Researcher: The target is a bacterial macro domain-containing protein, and the binder is a nanobody, numbered sequentially along its chain.

Target sequence: MLERIEVTAGDLLAAPVDAIVNAANERLHHGGGLARAIASAAGPELVRESREIGFVPTGQAVATTAGRLPQRYVLHTPGPLWRGGGEGEPELLADCHRSVVALAAQLGARSLALPAISTGIFGYPVGLAAEVAVPATAEALARHPEVERVRFCLREAEAHQAFARALSAARGQTP

Starting nanobody: QVQLQESGGGLVQPGGSLRLSCAASGTDSRLYAMGWYRQAPGKERELVASIFGRTYVYYAESVEGRFTISRDNVKNTLYLQMNSLKPEDTAMYYCRDIPNGSWGQGTQVTVSS

Predicted complex (target, then binder):
Amino acid sequence: MLERIEVTAGDLLAAPVDAIVNAANERLHHGGGLARAIASAAGPELVRESREIGFVPTGQAVATTAGRLPQRYVLHTPGPLWRGGGEGEPELLADCHRSVVALAAQLGARSLALPAISTGIFGYPVGLAAEVAVPATAEALARHPEVERVRFCLREAEAHQAFARALSAARGQTP
Amino acid sequence: QVQLQESGGGLVQPGGSLRLSCAASGTDSRLYAMGWYRQAPGKERELVASIFGRTYVYYAESVEGRFTISRDNVKNTLYLQMNSLKPEDTAMYYCRDIPNGSWGQGTQVTVSS
């Protein structure tokens, strides 16, 4: 399953995958950061579907069509707001990764691209986020063999390095 | 893919009660994230209540305290108990498998004035 994970500097919105993941908020108001970029590129169909869904708890995931984006789906998952790490943020972030992999499997999406969830406006320190995200994704992939590839599409060098280190560390600990 | 069928709607007087059911097929005991929505004539469909996993239940403000969402994983059925019904609750009610967007066909609830 770790062999199905890769880290790339590529553009998430252009990723050649079945589904991309949006770092959403619980109301699916796509007003800033990555969420705004996705909503702008996808167009009004995604926004209308998001409003109809209405609410998604942190750690859960829902799908919309991708609209004008080249993928089949956008999977929206609200990550935790970082408040110092003592309010269950690592567990909630892990839940996001489990939820989007499980949803991808349910939808028949065989490939998935993710951002560094919660590390933008939500403030999750990127090194700590990588240490949660990579193992949680690997665990989820073990449970869902039909999801053949996950890529973390990370443009910022710090995020790319943090996730690459976390992936290397996870591979070094596999007996 | 899940297939959903609602039942239990009908005509009821103000102050009355109804229990809606949503039978799911093509899924297992993982009716994990389900919701009830309603659409009145000329209005957009709106979220009424949802349940995610074992612990998270959400209610729209307009129905809180009067409606109760529940599910029976053995029967693969989602329920909406509706008490103290008002004319404003008149609508077509739909269940949804929230994450992937599957909808039932709907069941009509009419609260007579």
């Amino acid at each position: 399953m770790l062999e199905r994970i890769e880290v790339t500097a590529g553009d998430l919105l252009a990723a050649p995958v079945d589904a991309i993941v949006n770092a959403a908020n619980e109301r699916l108001h796509h007003g800033g950061g990555l969420a705004r970029a996705i909503a702008s590129a996808a167009g009004p169909e995604l926004v209308r579907e998001s409003r109809e869904i209405g609410f998604v708890p942190t750690g859960q995931a829902v799908a919309t069509t991708a609209g004008r984006l080249p993928q089949r789906y956008v999977l929206h998952t609200p990550g935790p707001l970082w408040r110092g790490g003592g309010e269950g943020e690592p567990e909630l972030l892990a839940d996001c990764h489990r939820s989007v992999v499980a949803l991808a499997a349910q939808l028949g999406a065989r490939s998935l691209a993710l951002p560094a969830i919660s590390t933008g406006i939500f403030g999750y320190p990127v090194g700590l986020a990588a240490e949660v995200a990579v193992p949680a994704t690997a665990e989820a992939l073990a449970r869902h063999p039909e999801v053949e590839r996950v890529r973390f599409c990370l443009r910022e060098a710090e995020a790319h390095q943090a996730f690459a280190r976390a992936l290397s560390a996870a591979r070094g600990q596999t007996p | 893919q899940v297939q959903l069928q609602e039942s239990g709607g009908g005509l009821v007087q103000p102050g009355g009660s109804l229990r809606l059911s949503c039978a799911a097929s093509g899924t297992d005991s993982r009716l994990y994230a389900m919701g009830w929505y309603r659409q009145a004539p000329g209005k957009e469909r709106e979220l009424v209540a949802s349940i995610f996993g074992r612990t998270y239940v959400y209610y729209a403000e307009s129905v809180e305290g009067r409606f109760t969402i529940s599910r029976d994983n053995v029967k693969n059925t989602l329920y909406l108990q509706m008490n103290s019904l008002k004319p404003e609750d008149t609508a077509m009610y739909y269940c949804r498998d929230i994450p992937n967007g599957s909808w039932g066909q709907g069941t009509q609830v009419t609260v007579s004035s």

What is the site like?

Modeller: Every structure and binding effect here is predicted, and none is measured. The site spans a target loop carrying F55, P57 and Q60, a strand carrying V62 and A63, and nearby helices. The nanobody's CDR2 lays F52 and Y56 against the loop, while P99 in CDR3 forms a backbone hydrogen bond with target A63. From the framework, R45 and W103 meet target E52, and Y37 hydrogen-bonds to the backbone of target I53.

Researcher: Each step is compared with the reference, the best design so far. What does Y56D+D97S+I98R do to the starting design?

Modeller: It ranks far lower, with no reliable pose. Binder Y56 had rested on target F55 and P57, while D97 and I98 only grazed the surface. Aspartate probably suits that nonpolar patch poorly, but the three effects can't be separated.

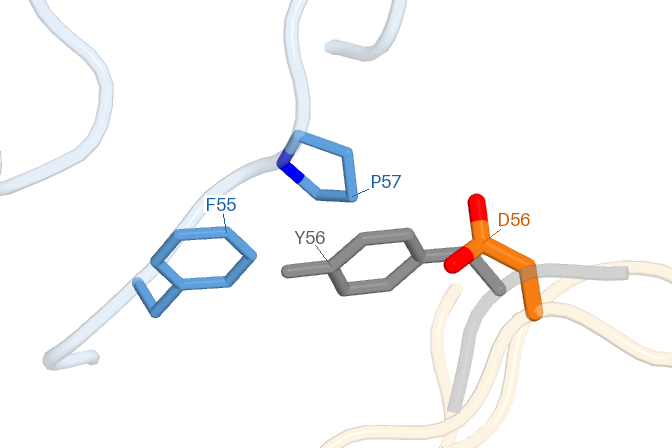
Y56D overlaid on the earlier pose near target F55 and P57, with the old side chain gray, the new one orange and target residues blue. Dashes in these pictures mark polar contacts in a single prediction; the text goes by what most predictions agree on, which may be fewer bonds.

Researcher: What about N100R, in CDR3?

Modeller: That ranks far higher and becomes the reference. The asparagine hardly reached target L103, Q106 and L107, whereas arginine lies against Q106 and L107. No salt bridge appears, so the likely benefit is a longer side chain that can settle along this helix.

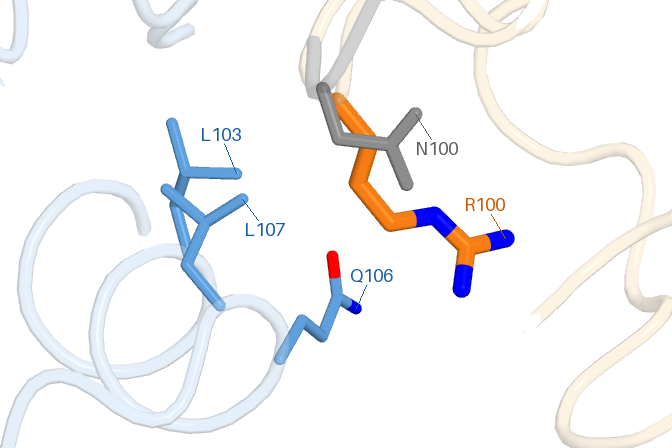
N100R beside target L103, Q106 and L107.

Researcher: And I98K+R100S?

Modeller: The pair ranks far lower and can't be placed with confidence. Serine gives up the reach of binder R100, and lysine puts a charge near the target's nonpolar I53 and V62. Either could contribute.

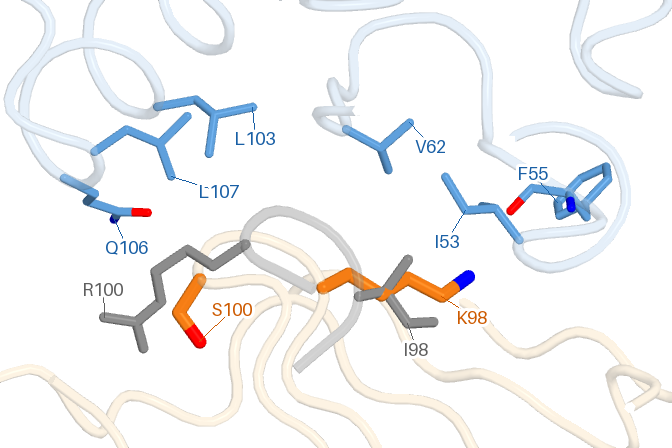
I98K+R100S on the earlier pose, with target I53, V62, Q106 and L107.

Researcher: How does D28L+F52V+Y56M fare?

Modeller: It ranks far lower, leaving the pose uncertain. In the reference, binder F52 and Y56 both lean on target P57, and D28 in CDR1 just brushes target Q106. Aromatic rings stack well on proline, so losing both is a plausible cause, though D28L may share the blame.

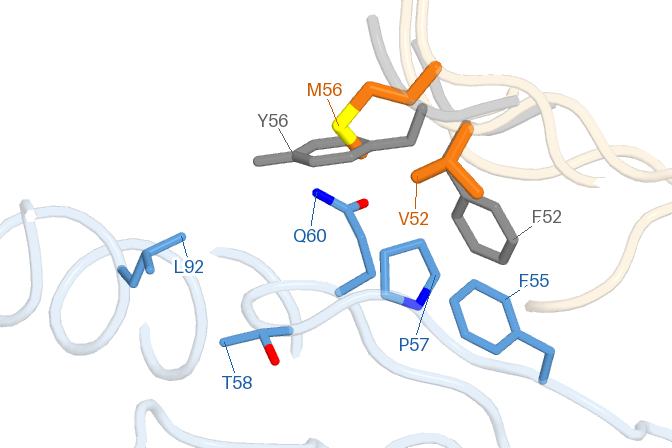
Y56M and F52V on the earlier pose, near target F55, P57 and Q60.

Researcher: What happens with Y32H+F52E+Y58D?

Modeller: This also ranks far lower, without a dependable pose. Binder Y32 only skimmed target Q60, but F52 covered target P57 and Q60, and Y58 lay against target F55 and R27, hydrogen-bonding to the latter. Carboxylates are costly to remove from water and may be poor substitutes for those rings.

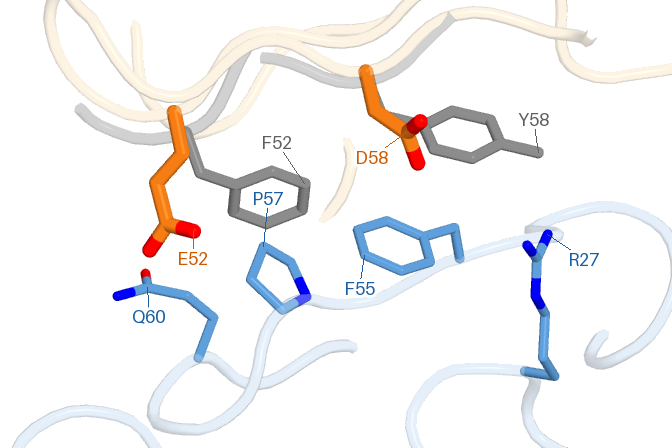
F52E and Y58D on the earlier pose, with target R27, F55, P57 and Q60.

Researcher: Back in CDR3, what of P99D+R100Y?

Modeller: It ranks far lower, and no convincing arrangement emerges. Aspartate brings a charge to where binder P99 met target L103, while tyrosine replaces the arginine lying on target Q106 and L107. Which matters more is unresolved.

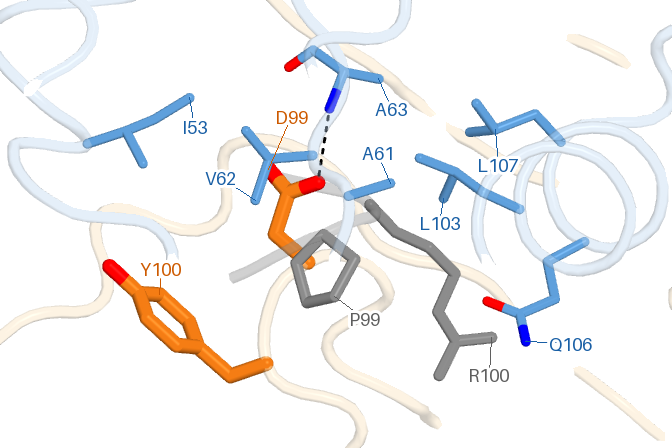
P99D+R100Y with target A63, L103, Q106 and L107.

Researcher: And Y56V+I98L+P99S?

Modeller: Again the design ranks far lower, its placement unclear. I98L is a mild swap at a marginal contact, but the other mutations remove the binder rings that met target P57 and L103. Lost nonpolar contact is a reasonable guess.

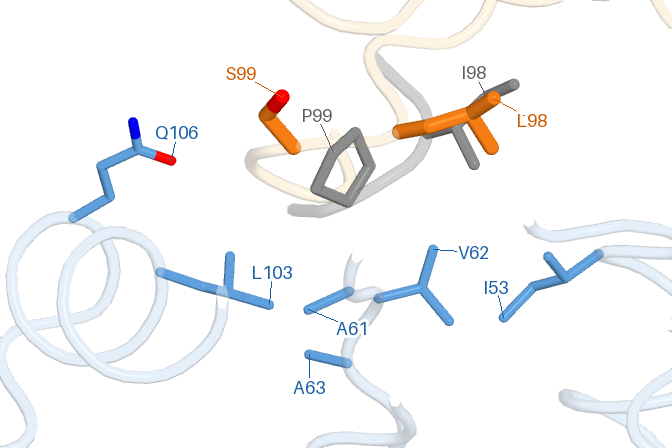
P99S and I98L on the earlier pose, near target I53, V62, A63 and L103.

Researcher: What does D28K do alone?

Modeller: It ranks far lower. Binder D28 scarcely reached target Q106, lysine finds no lasting partner, and binder Y32 even gains packing and a hydrogen bond with target Q60. The contacts don't explain the drop.

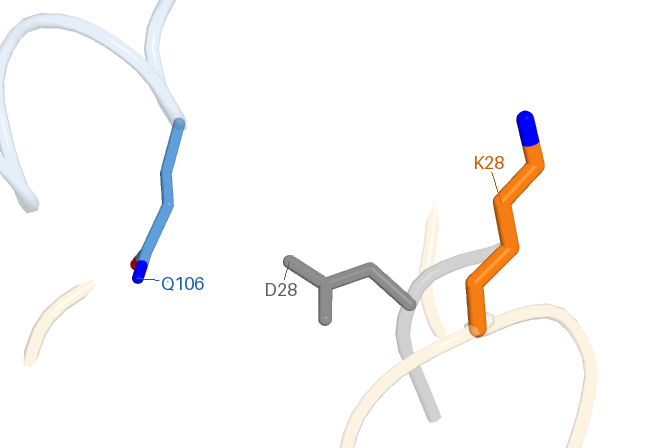
D28K shown with target Q106.

Researcher: How about F52W+G53I+P99Y?

Modeller: This step ranks higher and gives a new reference. Binder W52 keeps target P57 and Q60 and extends to V56 and V62, as a broader ring can. The backbone of binder I53 hydrogen-bonds to target Q60, and Y99 stays on target L103 without the bond to A63. Elsewhere, binder Y32 gains packing and a hydrogen bond with target Q106, R54 bonds to the backbone of target G59, and R45 loses its salt bridge to target E52. Fuller coverage probably helps, but no single mutation can take the credit.

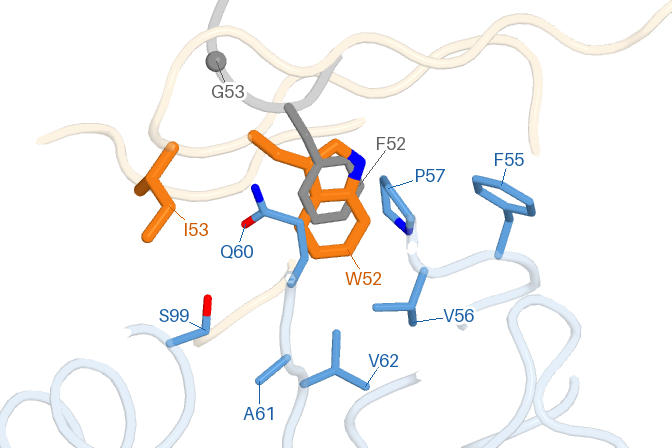
F52W and G53I with target V56, P57, Q60 and V62.

Researcher: From there, what does D28Y+Y99L give?

Modeller: A design that ranks lower. Binder Y28 has no stable contact, and L99 sits on target V62 instead of L103. Binder Y32 lets go of target Q106, and R54 of target G59. The hold on the helix may be loosened, although changing position 28 could matter too.

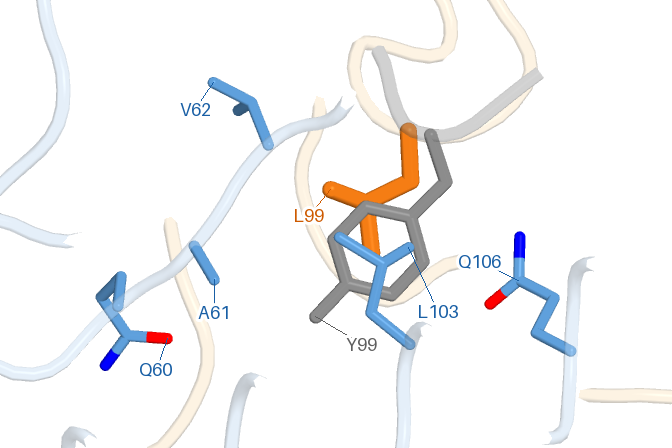
Y99L with target V62, L103 and Q106.

Researcher: And I98Y+G101R?

Modeller: It ranks higher, and both mutations join the reference. Binder Y98 rests on target V62, which isoleucine only brushed. Where glycine had no steady partner, R101 forms a salt bridge with target E49 and lies against Y73. Binder R100 also gains a hydrogen bond to target Q106. The larger side chains seem to reach unused surface, though their separate shares are unknown.

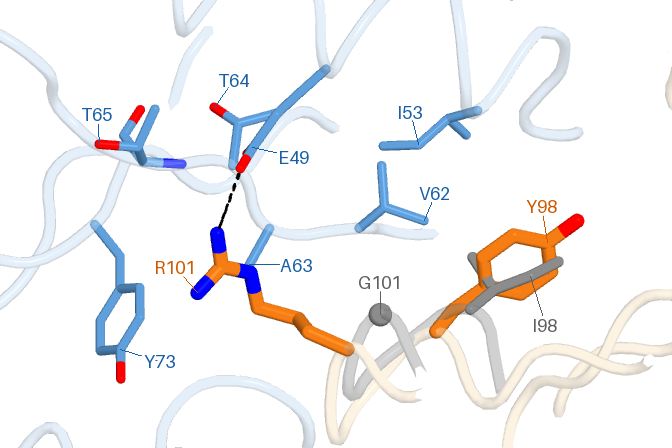
G101R and I98Y with target E49, V62 and Y73.

Researcher: What is the effect of R54G, in CDR2?

Modeller: It ranks about level, so the reference keeps R54. That arginine has a salt bridge to target D95 and hydrogen bonds to target S99 and the G59 backbone, all of which glycine loses. Meanwhile binder Y56 trades target Q60 for F55. Perhaps those polar bonds only just repay the cost of shedding water and immobilizing a flexible side chain.

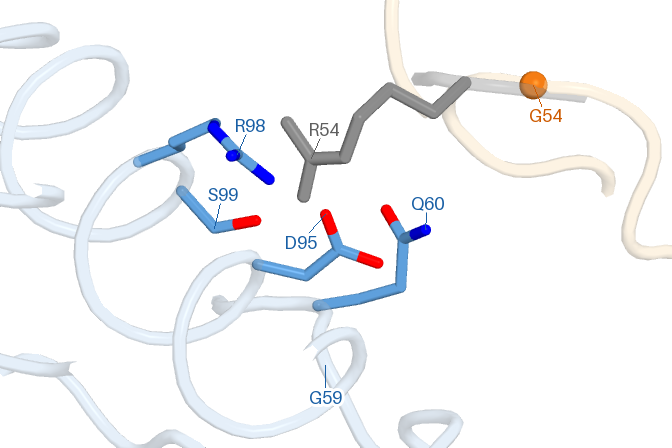
R54G with target G59, D95 and S99.

Researcher: Where does Y56F+Y58D land?

Modeller: It ranks lower. Binder F56 keeps target P57 but loses Q60, and D58 still meets target F55, now setting a charge against a nonpolar ring. Binder R54 loses its bonds to target G59 and S99 and sits near the like-charged target R98. Since removing R54 cost little, the awkward charges seem likelier causes than those lost bonds.

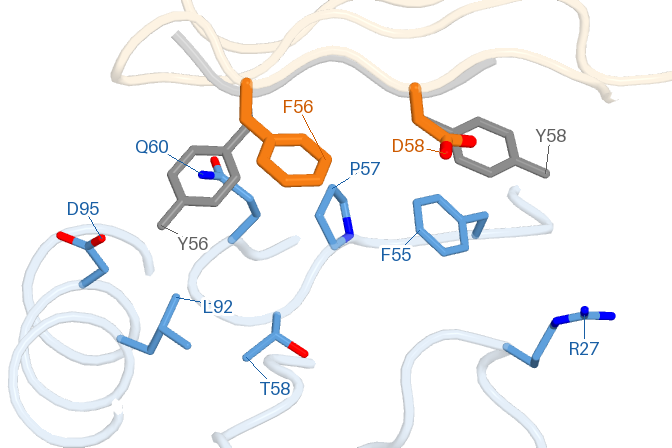
Y56F+Y58D with target F55, P57 and Q60.

Researcher: What about W52M by itself?

Modeller: That ranks far lower. Methionine retains target P57 and Q60 but no longer covers V56 and V62. In CDR3, R100 loses its hydrogen bond to target Q106, and R101 comes off target Y73. This suggests that a broad, rigid ring at binder position 52 helps seat the whole interface in a way a flexible chain cannot.

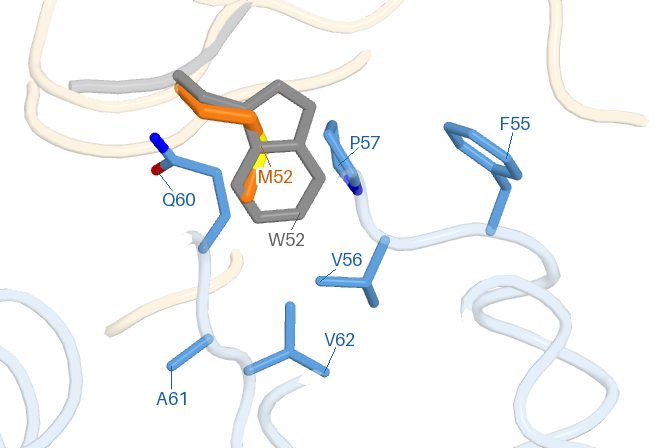
W52M with target V56, P57, Q60 and V62.

Researcher: And I53L+R96K?

Modeller: The rank is essentially unchanged, and neither mutation is kept. Binder L53 makes the same bond to target Q60, as one might expect of a backbone contact. K96 in CDR3 loses the arginine's salt bridge to target E52, and binder Y56 slips off target Q60, so neither contact appears essential.

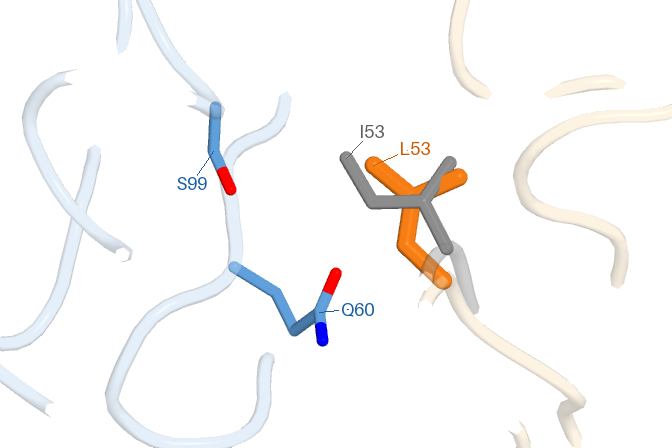
I53L with target Q60 and S99.

Researcher: How does Y58F compare?

Modeller: It ranks about the same, and Y58 stays. Either ring lies on target F55, so the hydroxyl seems dispensable.

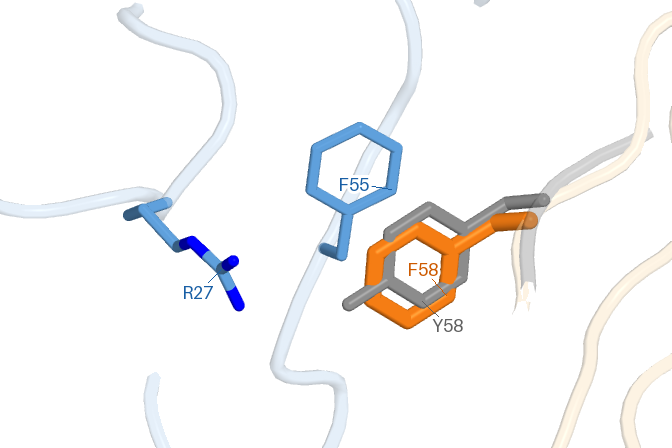
Y58F with target R27 and F55.

Researcher: What comes of D28T+W52F+Y56K?

Modeller: The combination ranks lower. Binder T28 has no settled contact, F52 touches the same target residues as tryptophan, and K56 keeps target P57 while losing Q60. That Q60 contact has been lost before without harm, so the smaller ring, the lysine's charge or the loss of D28 are better suspects, though none is isolated.

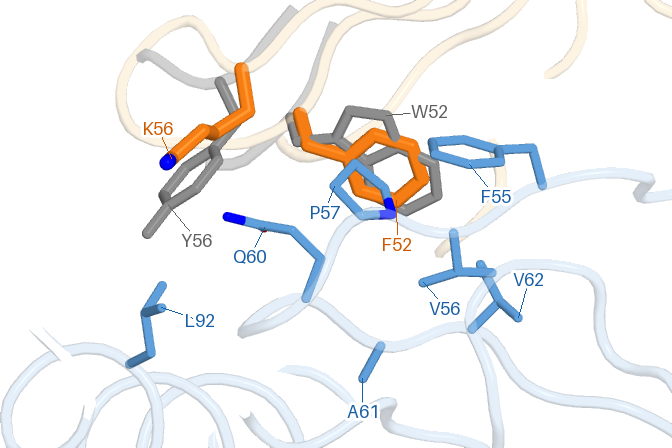
W52F and Y56K with target V56, P57, Q60 and V62.

Researcher: Which design ranks highest overall?

Modeller: The one carrying F52W+G53I+I98Y+P99Y+N100R+G101R. It ranks far higher than the start, with a confidently predicted interface.

Its sequence: QVQLQESGGGLVQPGGSLRLSCAASGTDSRLYAMGWYRQAPGKERELVASIWIRTYVYYAESVEGRFTISRDNVKNTLYLQMNSLKPEDTAMYYCRDYYRRSWGQGTQVTVSS

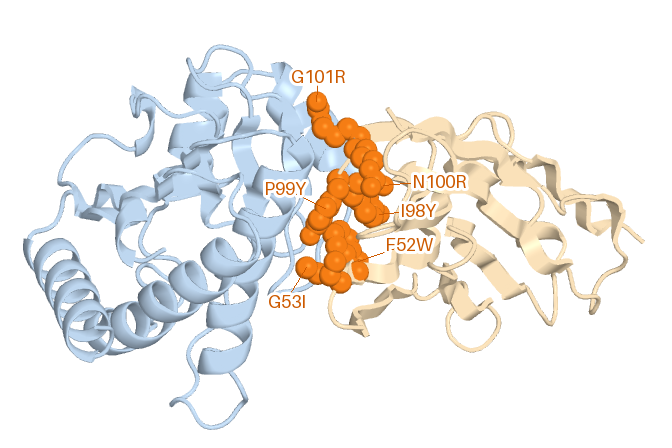
The final complex, with the target pale blue, the binder pale orange and side chains that differ from the start as orange spheres.

Researcher: So what does this target want from a binder?

Modeller: The predictions favor aromatic cover over the target stretch from F55 to V62. The clearest case is binder position 52, where tryptophan far outranks methionine. Beside it, they favor keeping Y56 on target P57 and either tyrosine or phenylalanine at 58 on target F55.

In CDR3 they favor long or aromatic side chains. R100, reaching target Q106, has support from a single mutation. Y98 on target V62, Y99 on target L103 and R101 at target E49 and Y73 are supported only in combination. Binder positions 53, 54 and 96 look more tolerant, so a salt bridge alone is no proof of importance.

The predictions argue against trading the CDR2 rings for small or charged residues, or putting charges at binder positions 98 and 99, though that evidence comes from grouped mutations. They also favor leaving binder D28 alone: every design that changes it ranks lower, although its contacts don't reveal why.